# Substitutions in a nanobody directed at the bacterial manganese transport regulator

The target was the bacterial manganese transport regulator: MRSRNQEDYLRAIYCLYEEKKTGVKSSDISKYLEVSRASVSEMLKKLSGKQLVICEPYSLVILTKKGYDESLELTYKHRIIEVFLEDVLKCPDDTIHEEAHALEHAFSLDAVKRLEKLLKNPVICPDGKHIPKFK

The starting nanobody, numbered sequentially along its chain, was: DVQLVESGGGLVQAGGSLRLSCAASGFTFSDYIMYWGRQAPGKGREWVSFITPDSGLTAYASSVKGRFTISRDNAKNTLYLQMNNLKPEDTALYYCAKEQATPNGATASWGQGTQVTVSS

All structures and binding outcomes described here were computed rather than measured.

## I33L + Y35W + T52D

The binding prediction for I33L + Y35W + T52D was a large loss. In the starting binder, I33 had rested against target T64 and K65, Y35 against target I62, and T52 against target Y68. The candidate could not be placed reliably on the target. Added bulk or a new charge may have disturbed this packing, but no single substitution could be blamed. The starting design remained the incumbent.

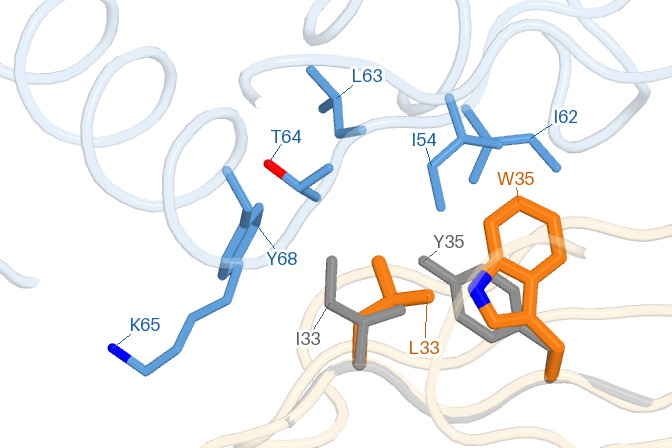
I33L and Y35W laid onto the earlier pose near target I62, T64, K65 and Y68, with old side chains gray, new ones orange and target residues blue. Only one of the repeated predictions is pictured each time, with dashes for its possible hydrogen bonds; the text goes by what most predictions agree on, which may be fewer bonds.

## A101L + T102G + A108L

Under A101L + T102G + A108L, predicted affinity went up. In CDR3, L101 packed against target Q51, which alanine had only grazed, and L108 reached target I54, where alanine had made no stable contact. G102 kept the backbone hydrogen bond to target Q51, while binder F50 lost contact with target I62. The longer nonpolar side chains plausibly covered more of the target's surface. All three substitutions were carried forward.

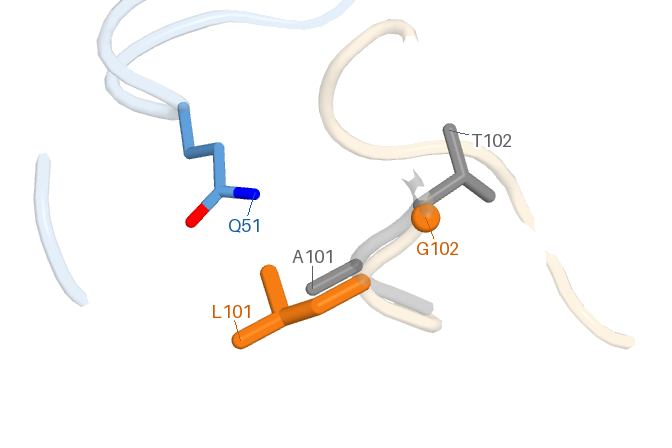
T102G and A101L beside target Q51.

## E99W

With E99W adopted, the target was expected to be held far more weakly. E99, in CDR3, had lain against target T64 and K65 and formed a hydrogen bond to the latter's backbone. Tryptophan gave no dependable binding geometry, perhaps because its bulky ring cannot accept that bond as a carboxylate does. The incumbent was retained.

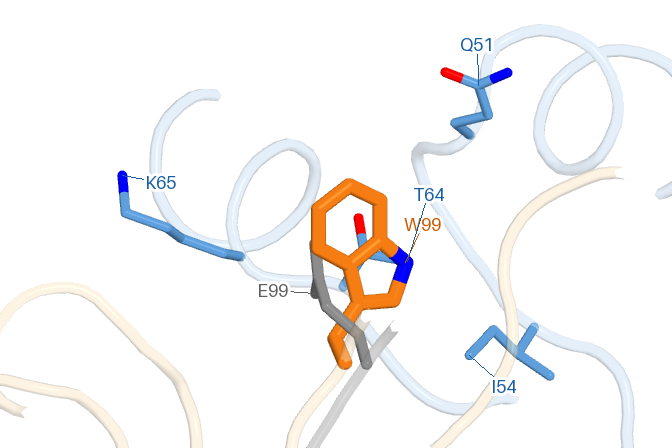
E99W with target Q51, I54, T64 and K65.

## I33W

Within CDR1, I33W sharply decreased the binder's predicted affinity. The incumbent's I33 touched target L63, T64 and K65, whereas W33 touched target L63 and Y68. Binder D54 lost both its hydrogen bond and its packing with target Y68, and binder W47 lost target I62. The large ring appeared to reach the tyrosine at its neighbours' expense, and it was rejected.

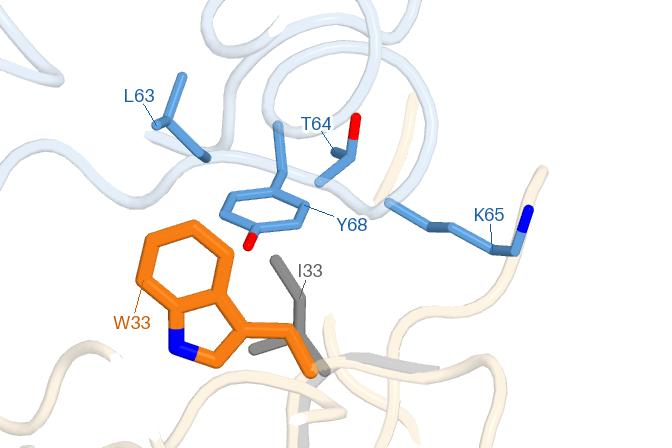
I33W with target L63, T64, K65 and Y68.

## E99Y

The computed result for E99Y was a large loss of binding. No reliable pose emerged to replace the glutamate's contacts with target T64 and K65. Tyrosine can form hydrogen bonds, but its hydroxyl sits at the end of a rigid ring, suggesting that polarity without suitable shape or charge was insufficient. The incumbent kept E99.

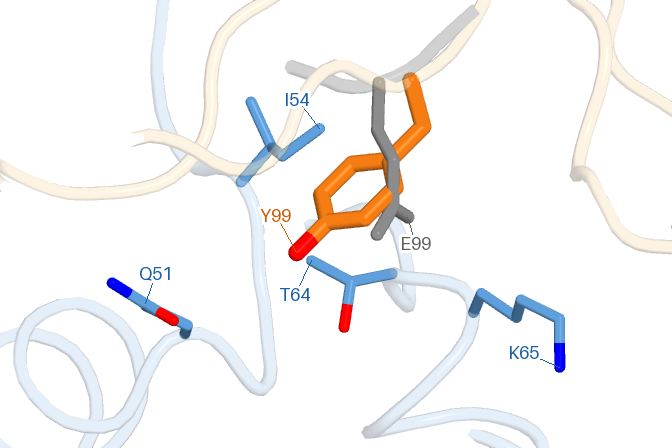
E99Y with target Q51, I54, T64 and K65.

## G56F + G105V + T107V

Under G56F + G105V + T107V, modelled affinity held about steady. In CDR2, G56 had skimmed target Y68, and F56 instead packed against target Y14. The CDR3 valines stayed as peripheral as their predecessors, V105 near target S48 and Q51 and V107 near target I54. The contacts did not explain why added aromatic packing brought no net benefit, and the incumbent stood.

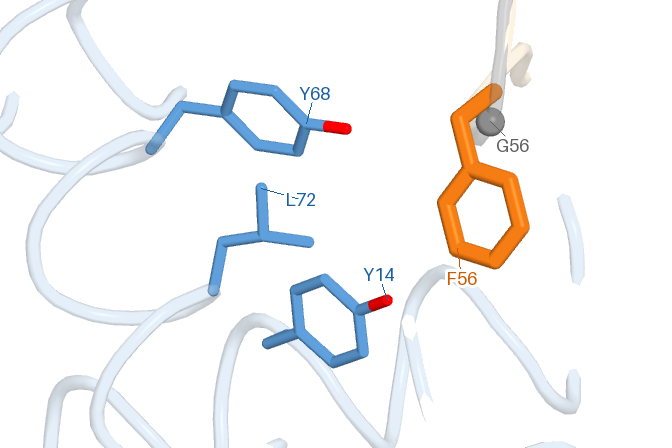
G56F with target Y14, Y68 and L72.

## G105A + L108P

The candidate carrying G105A + L108P was predicted to hold the target much more weakly. Binder position 105 lost its light contact with target S48 and Q51, and position 108 its packing against target I54. Elsewhere, binder I33 parted from target K65 and binder W47 from target I62, and binder Y35 lost its hydrogen bond to the backbone of target L63. Proline may have distorted CDR3 as well as removing the leucine, although its effect was not isolated. Neither substitution was kept.

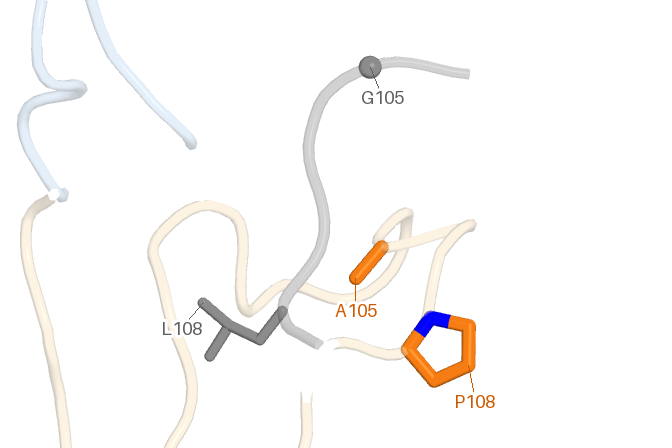
L108P and G105A, with the old binder laid onto the new pose.

## D31E + E99V

Within the binder, D31E + E99V greatly decreased computed affinity, and no trustworthy pose was found. D31, in CDR1, had only brushed target K65, whereas binder E99 had bonded to that residue's backbone. Valine's side chain cannot make this bond, so E99V seemed the likelier cause, though D31E could not be excluded. The incumbent was unchanged.

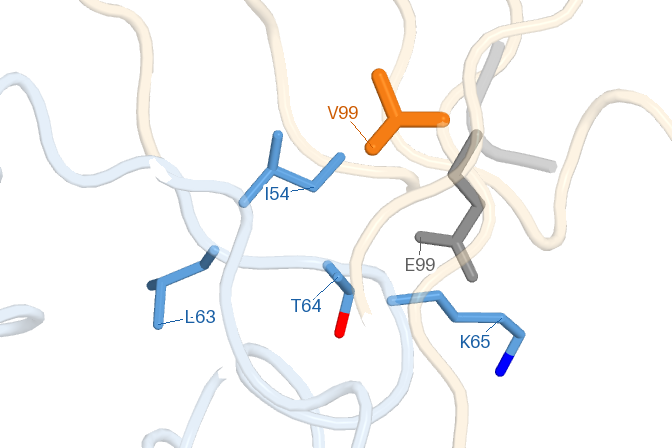
E99V laid onto the earlier pose, with target I54, L63, T64 and K65.

## T58W

The binding prediction for T58W was a gain. This CDR2 threonine had made only glancing contact with target Y17 and K21, whereas tryptophan packed against that lysine. A broad ring suits the aliphatic part of a lysine side chain, which probably outweighed the loss of the backbone hydrogen bond from binder G102 to target Q51. The candidate became the incumbent.

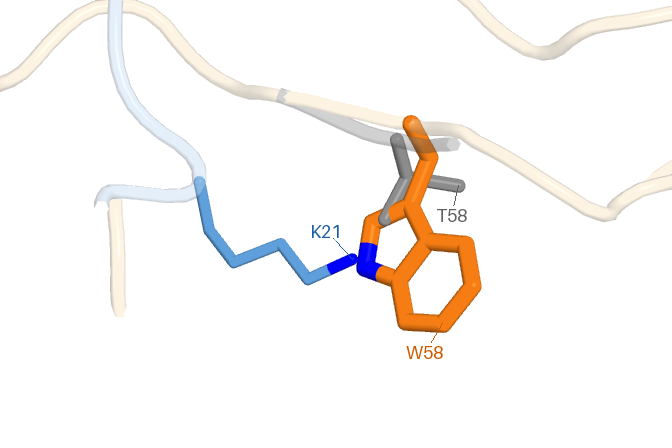
T58W beside target K21.

## Y32S + G102L

Under Y32S + G102L, predicted affinity rose. Neither tyrosine nor serine at CDR1 position 32 engaged the target consistently. In CDR3, G102 had been left just grazing target Q51, and L102 restored the backbone hydrogen bond. Leucine, being less flexible than glycine, may have steadied the loop, but an indirect contribution from Y32S remained possible. Both substitutions were carried forward.

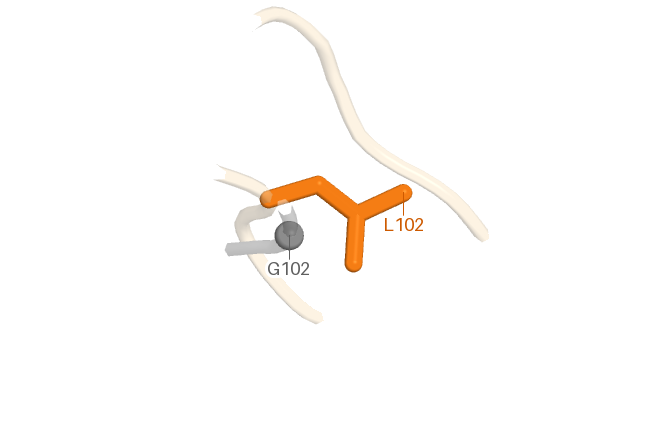
G102L in the binder, with no target residue near enough to be drawn.

## N104G

With N104G, the target was expected to be held about equally tightly. The CDR3 asparagine had lightly touched target S48 and G49, and glycine did the same while also skimming target Q51. The side chain apparently contributed little, and the incumbent was retained.

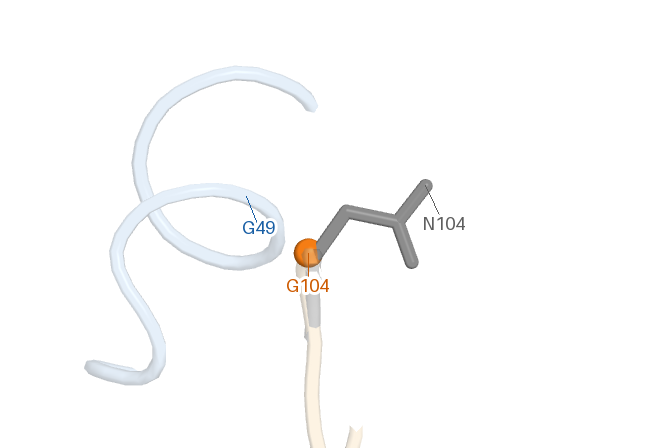
N104G near target G49.

## L57I + A59L + E99D

Together, L57I + A59L + E99D markedly decreased the binder's predicted affinity and left its placement uncertain. In CDR2, L57 had nestled among target Y14, Y17, E18 and Y68, and A59 against target Y17, K21 and T22. Altered branching at 57 or extra bulk at 59 could have spoiled that fit. D99 kept the charge but may have been too short to reach the backbone of target K65. These effects could not be separated, and the candidate was discarded.

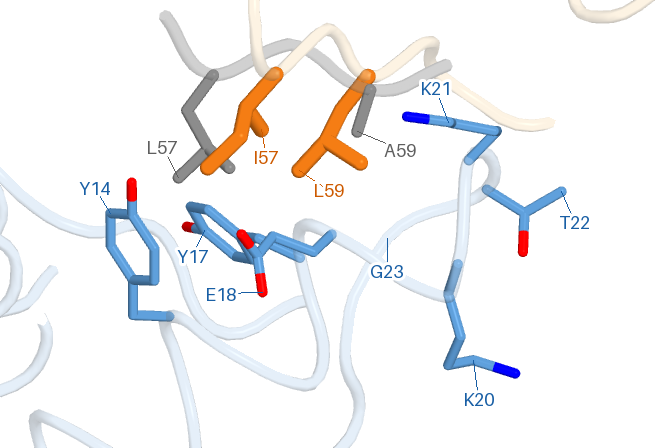
L57I and A59L with target Y14, Y17, E18, K21 and T22.

## T52I

The computed outcome for T52I was a large loss of binding. Isoleucine still met target Y68 from CDR2, as threonine had, but binder I33 and P53 no longer packed against that ring, and binder D54 lost its hydrogen bond to it. The small, polar threonine probably helped its neighbours gather around the tyrosine. The incumbent kept T52.

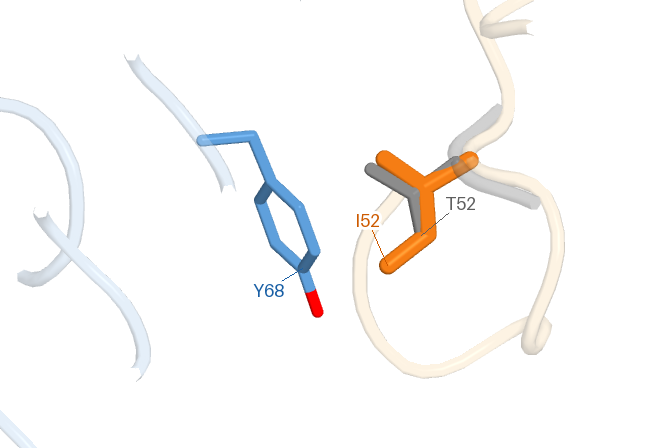
T52I beside target Y68.

## N104Q

Under N104Q, modelled affinity was essentially unchanged. Despite its extra methylene, glutamine made the same marginal contact with target S48 and G49 as asparagine. Together with N104G, this suggested a tolerant position at the rim of the interface. The substitution was not adopted.

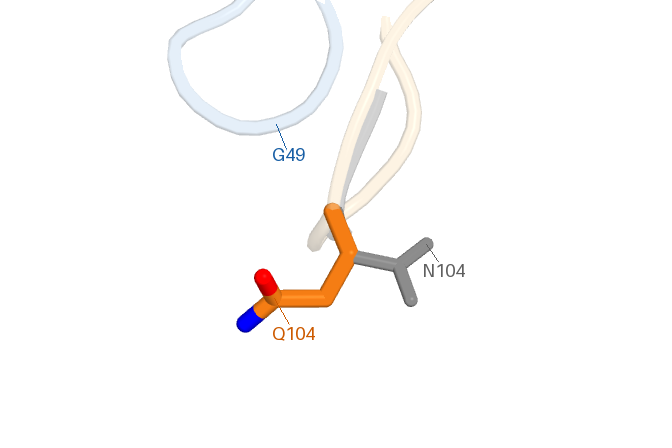
N104Q near target G49.

## L108A

With the reversion L108A, the binder was predicted to hold the target more weakly. Packing against target I54 disappeared, as did the contacts of binder I33 with target Y68 and binder W47 with target I62, and the hydrogen bond from binder Y35 to target L63. This single substitution showed that the leucine contributed in its own right, perhaps by helping to seat the wider interface. L108 was retained.

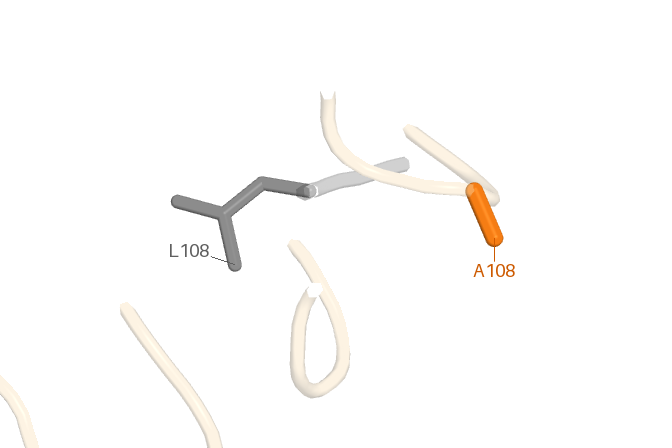
L108A, with the old binder laid onto the new pose.

## L102Y

Within CDR3, L102Y did not appreciably alter predicted affinity. Tyrosine preserved leucine's hydrogen bond to target Q51. Because that bond came from the binder's backbone, the aromatic side chain presumably had little to add, and the incumbent stood.

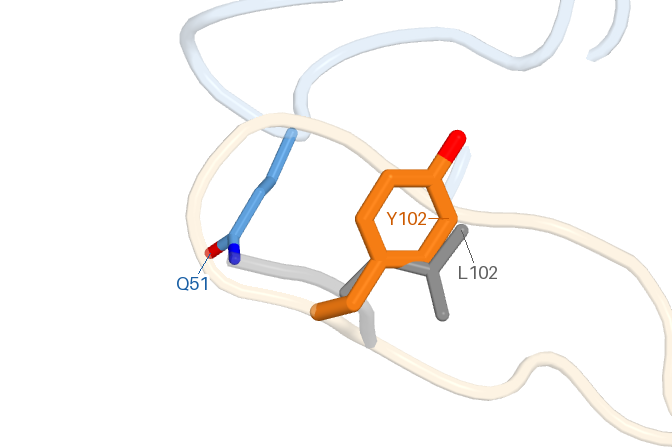
L102Y beside target Q51.

## The final design and what the predictions favored

The best design carried Y32S + T58W + A101L + T102L + A108L and was predicted, with a confidently modelled interface, to bind far better than the starting nanobody: DVQLVESGGGLVQAGGSLRLSCAASGFTFSDSIMYWGRQAPGKGREWVSFITPDSGLWAYASSVKGRFTISRDNAKNTLYLQMNNLKPEDTALYYCAKEQLLPNGATLSWGQGTQVTVSS

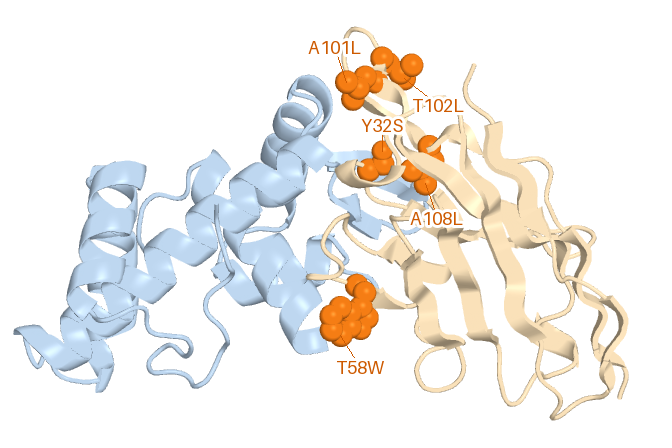
The whole final complex, with the target pale blue, the binder pale orange and side chains that differ from the start shown as orange spheres.

The predictions favored preserving the centre of the interface. Binder I33, T52, P53, D54 and L57 surrounded target Y68, and larger side chains at 33 or 52 disrupted that arrangement. Glutamate was preferred at binder position 99, against target T64 and K65. Aromatic replacements there fared badly alone, as did valine and aspartate in combination with other substitutions.

Further contacts persisted without being tested individually. The binder's aromatic Y35 and W47 met target I62, its F50, L57 and small A59 met target Y17, and its Y60 and K65 formed hydrogen bonds to the target backbone at K21 and K20, respectively.

Predicted gains came from larger hydrophobic side chains where contact had been slight or absent: binder W58 against target K21, binder L108 against target I54 and, less certainly, binder L101 against target Q51. Leucine and tyrosine served about equally at binder position 102, and position 104 tolerated both replacements tried. Overall, the predictions favored extending nonpolar packing at selected edges, while avoiding crowding near target Y68, replacing binder E99 or shortening binder L108.